Scientist: The target is the Toprim domain of recombination protein RecR from Paraburkholderia phytofirmans.

Target sequence: TLLCVVETPADQIMLEQTMTYRGLYFVLMGRLSPLDGIGPKEIHFDRLVRRASDGVIKEVVLATNFTNEGEATAHYLGQTLKARGLAVTRLARGVP

Starting nanobody: EVQLVESGGGVVQPGGSLRLSCAASGFTSDSDLMYWYRQAAGIERELIASIASDGDTRYVDSVKGRFTISRDNSENTMYLQMNSLRAEDTGLYYCAKLVGLGYEDGIPDSGNYYWGQGTLVTVSS

Structure prediction before any mutation:
Amino acid sequence: TLLCVVETPADQIMLEQTMTYRGLYFVLMGRLSPLDGIGPKEIHFDRLVRRASDGVIKEVVLATNFTNEGEATAHYLGQTLKARGLAVTRLARGVP
Amino acid sequence: EVQLVESGGGVVQPGGSLRLSCAASGFTSDSDLMYWYRQAAGIERELIASIASDGDTRYVDSVKGRFTISRDNSENTMYLQMNSLRAEDTGLYYCAKLVGLGYEDGIPDSGNYYWGQGTLVTVSS
Repeated sequence: TLLCVVETPADQIMLEQTMTYRGLYFVLMGRLSPLDGIGPKEIHFDRLVRRASDGVIKEVVLATNFTNEGEATAHYLGQTLKARGLAVTRLARGVP
Repeated sequence: EVQLVESGGGVVQPGGSLRLSCAASGFTSDSDLMYWYRQAAGIERELIASIASDGDTRYVDSVKGRFTISRDNSENTMYLQMNSLRAEDTGLYYCAKLVGLGYEDGIPDSGNYYWGQGTLVTVSS
């Protein structure tokens, strides 16, 4: 089963409108920001890890924004999730 | 235990080049993320580039094509090659790193940001 990670509810709505994917979403409600002091604790990263580690989720798709903060978030999340044995895919929003 | 030390700042004429270094110690993970920020007088500190341990790089538009971020994992050092410098590039340049040291032992520890002290770049005629 696949879990799609987005930064905001608006991102989820957009993806639901444009894709045939009908699976699970996790909404971060934030992004890593060293300047603002927003780290993994502040975005509730542990909740995402526990959600993805339920034994049912096998793949996580990171659909965070293309901002520098969004890419930093995706990379950090991907590192941690891969270390826990999950397949991780980065969703490319827009065109390569 | 993570320590970041910047170097390479100085005074340079417009159009010139500088190479900044950020020496990092205490790293045990290949998946970390490193950044360069800058702060000019009267402006909030701003992100300018980031690089992952696998070499993936990101830049803000204002430096794209002029600055190149790189890292040498064998030396635990990150670099910023700055070409075609302009007066608006003047500022204090900081390296920063996100470290997730506990991810292998279960639920990850909260990641920590580490910041260097900054190195001053002055672009003036």

Colleague: All structures and binding effects here are computed predictions, not measurements.

Scientist: Numbering each chain sequentially, what does the binder mutant D32->T/Y113->M do?

Colleague: Predicted binding is unchanged and still poor. Neither the start nor this CDR1 and CDR3 mutant has a reliable position on the target, so the start remains the baseline.

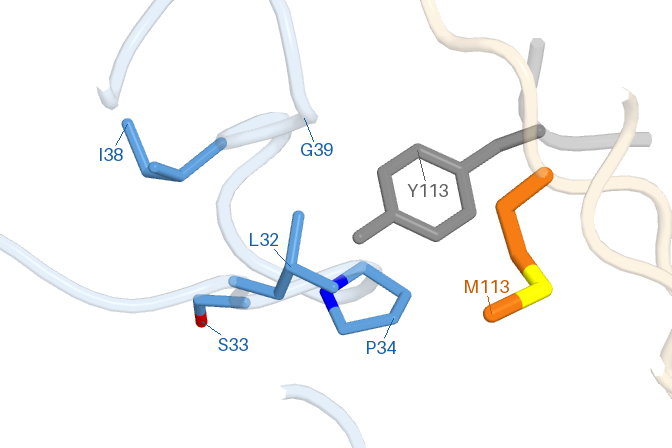
Binder edit Y113->M, with the old side chain gray, the new one orange and target residues, including P34 and I38, blue. The close-ups each come from a single predicted structure, whose polar contacts are dashed; only those that persist from model to model count as bonds in the text.

Scientist: What about T57->A/R58->Y in CDR2 with E104->D in CDR3?

Colleague: Expected affinity is just as poor. There is still no dependable interface to interpret, and the baseline stays.

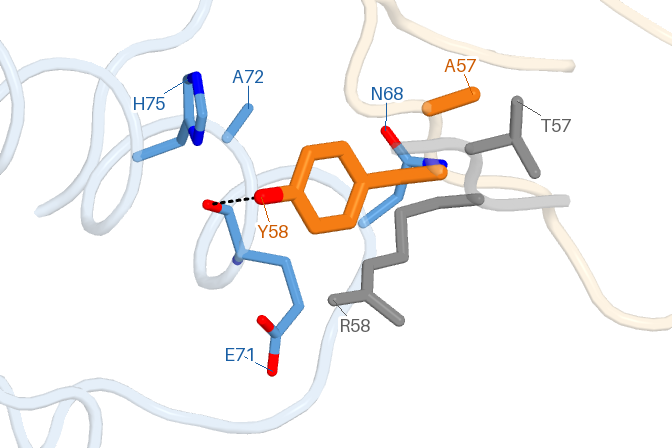
Binder edits T57->A/R58->Y with target N68, E71, A72 and H75.

Scientist: And Y59->A/G100->F?

Colleague: Predicted binding is greatly improved, and this becomes the baseline. The nanobody now settles on the target, with F100 in CDR3 against target L32, P40 and Y76, while A59 in CDR2 only grazes target N68. A phenyl ring plausibly covers that nonpolar patch as glycine cannot, though removing the tyrosine may also matter.

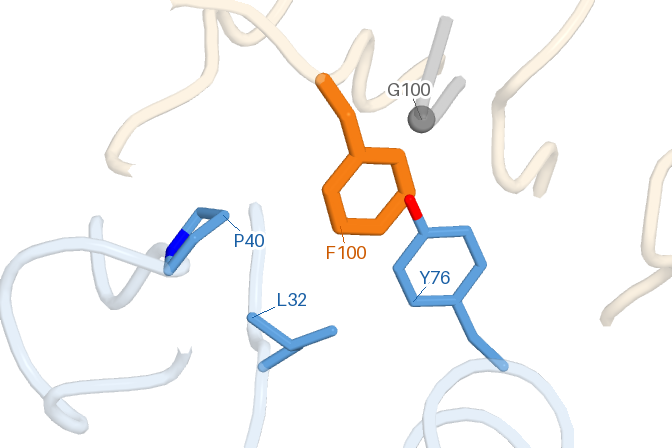
Binder edit G100->F with target L32, P40 and Y76.

Scientist: From there, what does T57->A/R58->Y/D109->T do?

Colleague: It is predicted to bind more tightly, and all three edits carry forward. A57 gains a backbone hydrogen bond to target H75. Y58 gives up arginine's salt bridge to target E71 but lies along the helix at E71, A72 and H75. In CDR3, D109 only skimmed the target, whereas T109 forms a backbone-to-backbone hydrogen bond with target K41 and touches D46. Removing a negative charge beside that aspartate may help. Contacts also shift elsewhere, including a lost salt bridge from binder D105 to target R50, so no single edit earns the credit.

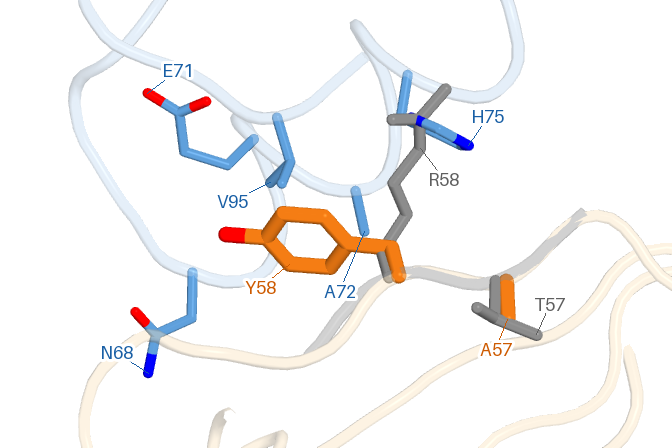
Binder edits T57->A/R58->Y with target E71, A72 and H75, the old binder laid onto the new pose.

Scientist: What happens with Y113->V alone?

Colleague: Predicted binding is slightly improved, making this the baseline. The tyrosine hydrogen-bonded to the backbone of target S33 and I38 and touched their neighbours, while valine meets only P34. The contacts don't explain the gain, though a compact side chain may be easier to accommodate.

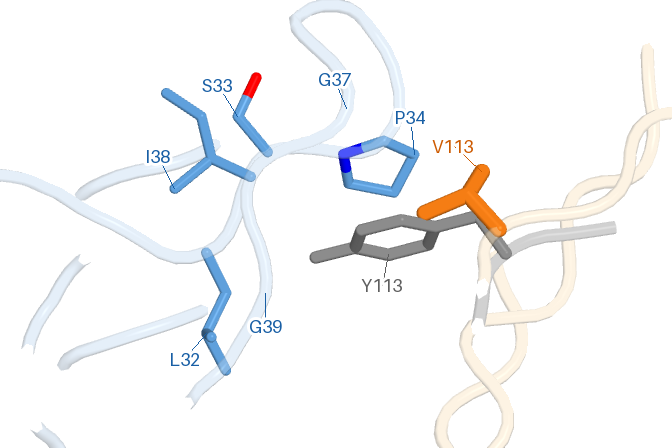
Binder edit Y113->V with target S33, P34 and I38.

Scientist: How does I107->W in CDR3 fare?

Colleague: It is expected to reduce affinity sharply. Isoleucine sits among target F45, D46, V49 and R84, and with tryptophan the nanobody has no reliable placement. The indole is probably too large for that space, and I107 stays.

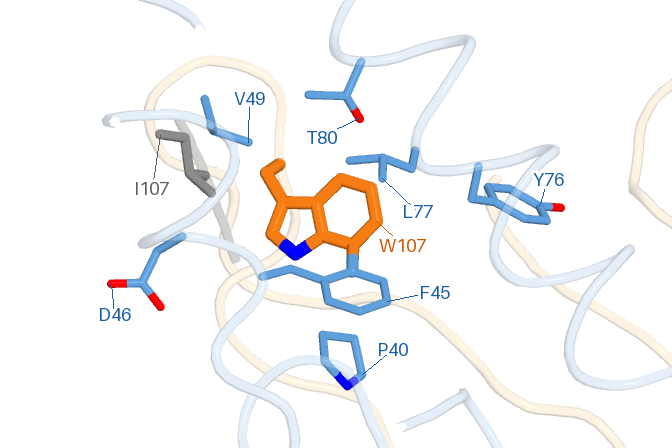
Binder edit I107->W with target F45, D46 and V49.

Scientist: And A59->Y/S110->G/V113->Y?

Colleague: Predicted binding is reduced, so the baseline holds. Position 59 makes no lasting contact either way, and G110, like serine, only brushes target P40 and K41. Y113 regains its hydrogen bonds, but binder Y37 no longer rests against target E69, and backbone hydrogen bonds from binder L47 to target N68 and binder D105 to target R84 disappear. Those losses may outweigh the local gain.

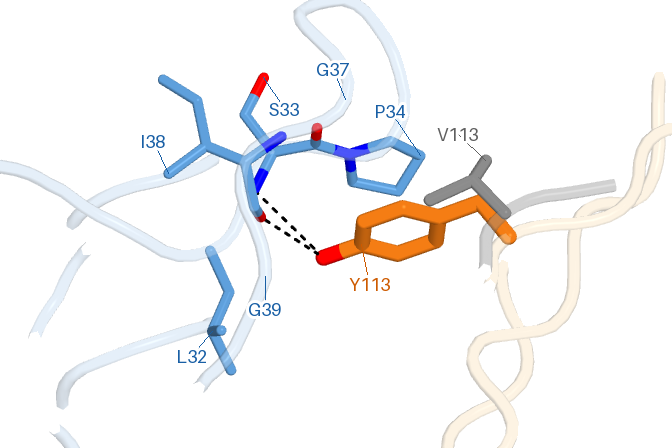
Binder edit V113->Y with target S33, P34 and I38.

Scientist: What does Y58->N do?

Colleague: This mutant is predicted to bind more weakly, and Y58 stays. Asparagine keeps the contact with target E71 but loses A72 and H75, while binder Y37 loses packing against target P34 and E69. The broad ring seems to cover this helix better than a short amide.

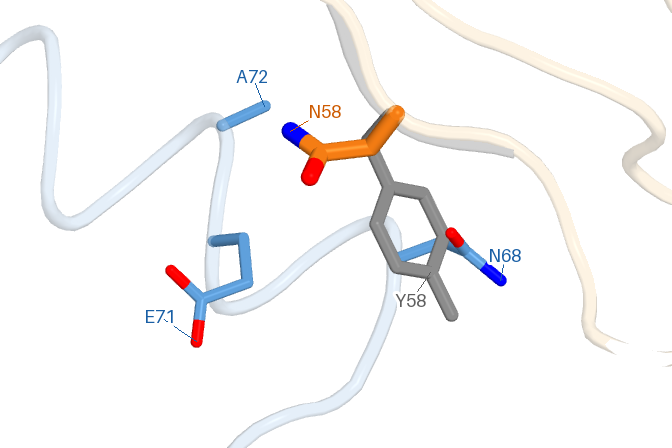
Binder edit Y58->N with target N68, E71 and A72, the old binder laid onto the new pose.

Scientist: What about I107->N?

Colleague: Predicted binding is essentially unchanged, and the baseline keeps isoleucine. Asparagine still meets target F45, D46 and V49, losing only R84. Together with the tryptophan result, this suggests that size matters more here than hydrophobicity.

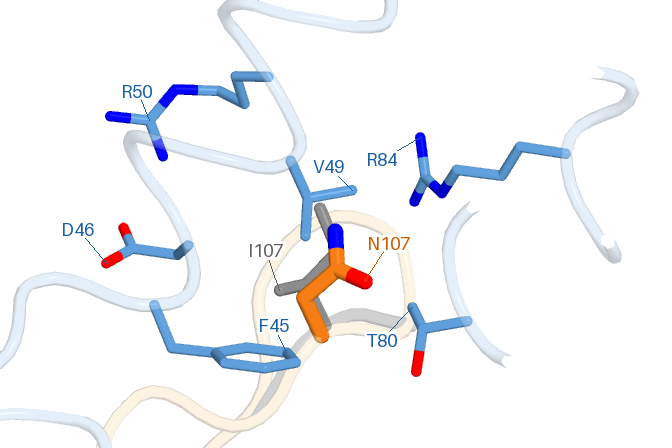
Binder edit I107->N with target F45, D46, V49 and R84.

Scientist: And L98->W/P108->L/V113->F, all in CDR3?

Colleague: They are predicted to impair binding severely and are dropped. In the baseline, L98 touches target L32, P108 meets target P40 and F45, and V113 meets target P34. The mutant has no trustworthy binding position. Enlarging all three may crowd the interface, and losing proline may loosen the loop, but these effects can't be separated.

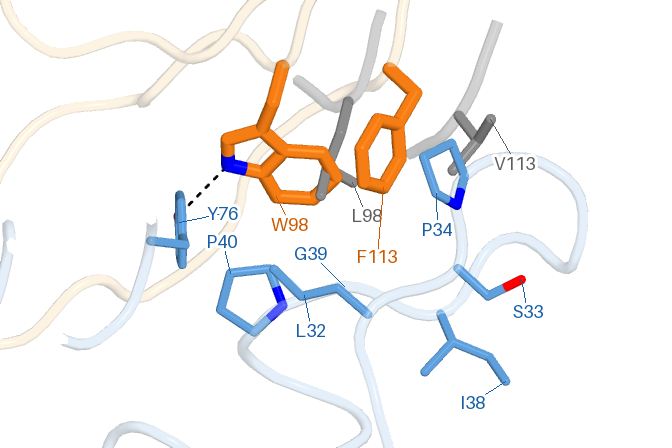
Binder edits L98->W/V113->F with target L32, P34 and P40.

Scientist: How does D56->E/V113->W compare?

Colleague: Expected affinity falls, so neither is kept. In CDR2, E56 preserves aspartate's hydrogen bond to target H75 and its contact with Q79. W113 spreads beyond target P34 and hydrogen-bonds to the I38 backbone. However, binder Y37 again loses packing against target E69, and binder D105 its bond to target R84, perhaps because the large ring shifts the nanobody.

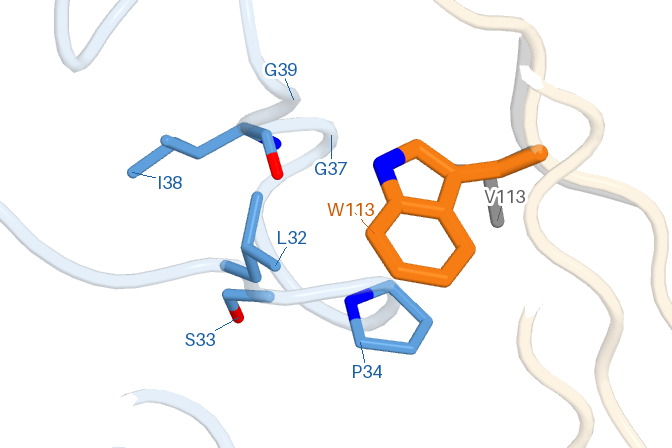
Binder edit V113->W with target L32, P34 and I38.

Scientist: What does L33->Y do in CDR1?

Colleague: Predicted binding is reduced, and leucine stays. Both residues lie against target Y76, and tyrosine adds a hydrogen bond to the backbone of target A72. The contacts don't account for the decline.

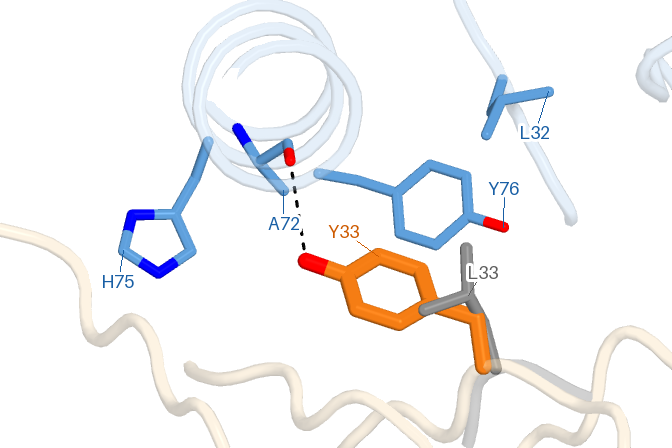
Binder edit L33->Y with target A72, H75 and Y76.

Scientist: And Y35->I/E104->W/T109->Y?

Colleague: The mutant is predicted to bind far more weakly and is set aside. No convincing complex remains. In the baseline, Y35 in CDR1 rests on target P34, E104 forms a salt bridge with target R50 despite the nearby acidic D46, and T109 bonds to the backbone of target K41. Losing the ring against proline, losing the charge pair or adding bulk could each contribute.

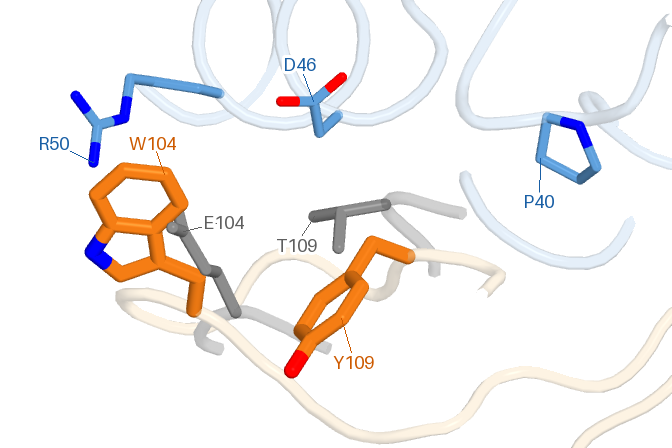
Binder edits E104->W/T109->Y with target P40, D46 and R50.

Scientist: What about D56->E/T109->E/V113->W?

Colleague: Predicted binding is greatly reduced, and the baseline stands. D56->E/V113->W alone was less damaging and still had a defined interface, so adding T109->E is what removes it in this background. Threonine sits against target D46, where a longer, negatively charged glutamate would probably be repelled.

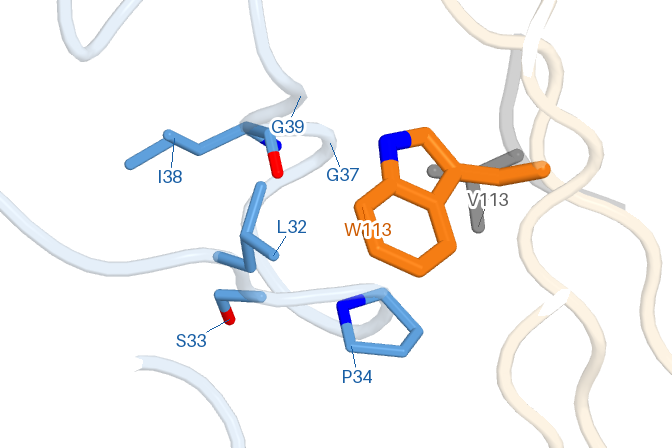
Binder edit V113->W with target S33, P34 and G37.

Scientist: How does Y35->T/S50->F fare?

Colleague: It is expected to reduce affinity greatly and is not kept. The nanobody again lacks a reliable placement. Threonine removes the ring that met target P34, while phenylalanine adds bulk in CDR2 where serine just reached target A72. Either could be responsible.

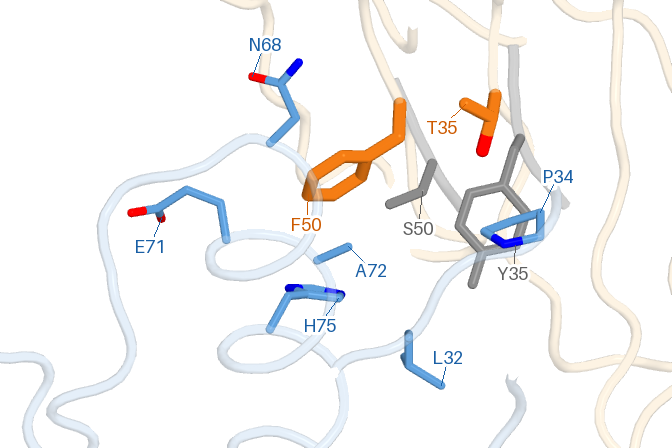
Binder edits Y35->T/S50->F with target P34, N68 and A72.

Scientist: And S31->K/E104->D/V113->Y?

Colleague: These are predicted to impair binding, so the baseline remains. Position 31 in CDR1 has no stable contact before or after. D104 keeps the salt bridge to target R50 and adds a backbone hydrogen bond to it, and Y113 bonds to target S33 and I38. Yet binder Y37 loses packing against target L35 and E69, and binder L47 its bond to target N68. A large residue at 113 again coincides with lost framework contacts.

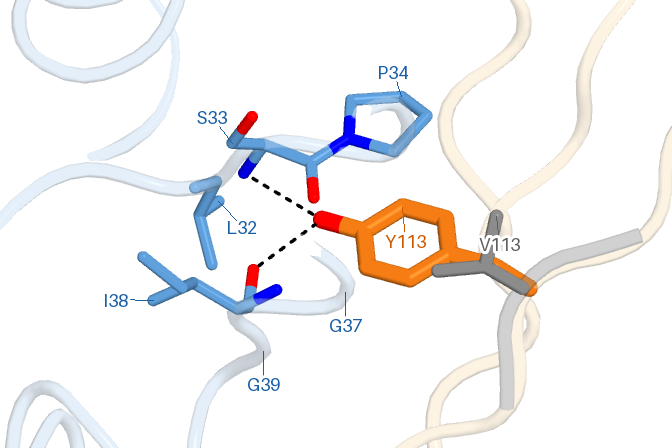
Binder edit V113->Y with target S33, P34 and I38.

Scientist: What does S31->A/A59->Y/F100->I do?

Colleague: Predicted binding is much weaker, and none carries forward. A31 gains contact with target Y76 and Y59 makes no lasting contact, but I100 only grazes target P40 and Y76, which phenylalanine covered. Binder A57 also loses its bond to target H75. The missing ring is a plausible cause, though Y59 returns in the same mutant and may share the blame.

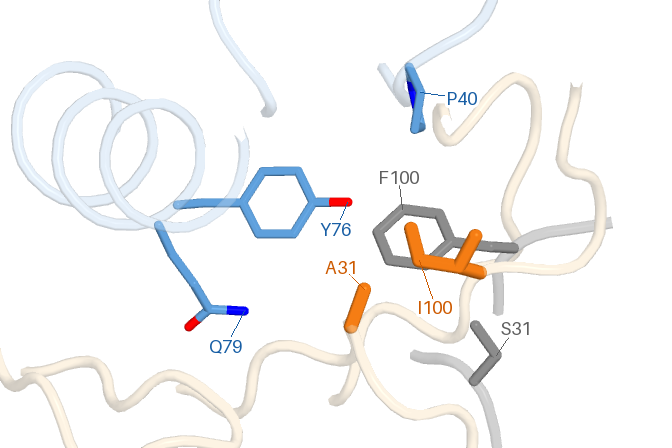
Binder edits S31->A/F100->I with target P40, Y76 and Q79.

Scientist: Which design is best overall?

Colleague: The one carrying T57->A/R58->Y/Y59->A/G100->F/D109->T/Y113->V. It is predicted to bind far more tightly than the start, with moderate confidence in the modelled interface.

Final nanobody: EVQLVESGGGVVQPGGSLRLSCAASGFTSDSDLMYWYRQAAGIERELIASIASDGDAYAVDSVKGRFTISRDNSENTMYLQMNSLRAEDTGLYYCAKLVFLGYEDGIPTSGNVYWGQGTLVTVSS

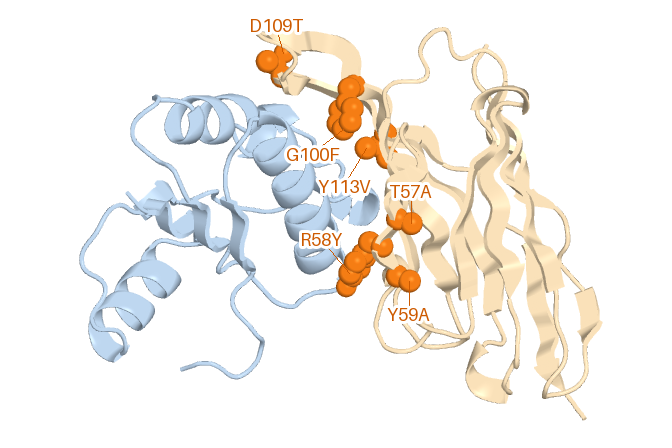
The whole final complex, with the target pale blue, the binder pale orange and side chains that differ from the start as orange spheres.

Scientist: So what does this target want from a binder?

Colleague: The predictions favor aromatic rings against its helices: binder Y58 along target E71, A72 and H75, and probably binder F100 against target P40 and Y76. Around target P34 and L35, they favor keeping binder Y35 and the framework's Y37 and W115, with a slight preference for compact valine over tyrosine at 113. Binder D56 and A57 supply hydrogen bonds to target H75.

In CDR3, they favor a medium-sized residue at 107, polar or not, and a small neutral one at 109 beside target D46. The best design also keeps an acid at 104 paired with target R50.

They disfavor tryptophan at binder position 107, tyrosine at 33, asparagine at 58 and probably negative charge at 109. Large rings at 113 also call for caution, since their extra local contacts repeatedly accompany losses elsewhere and weaker predicted binding.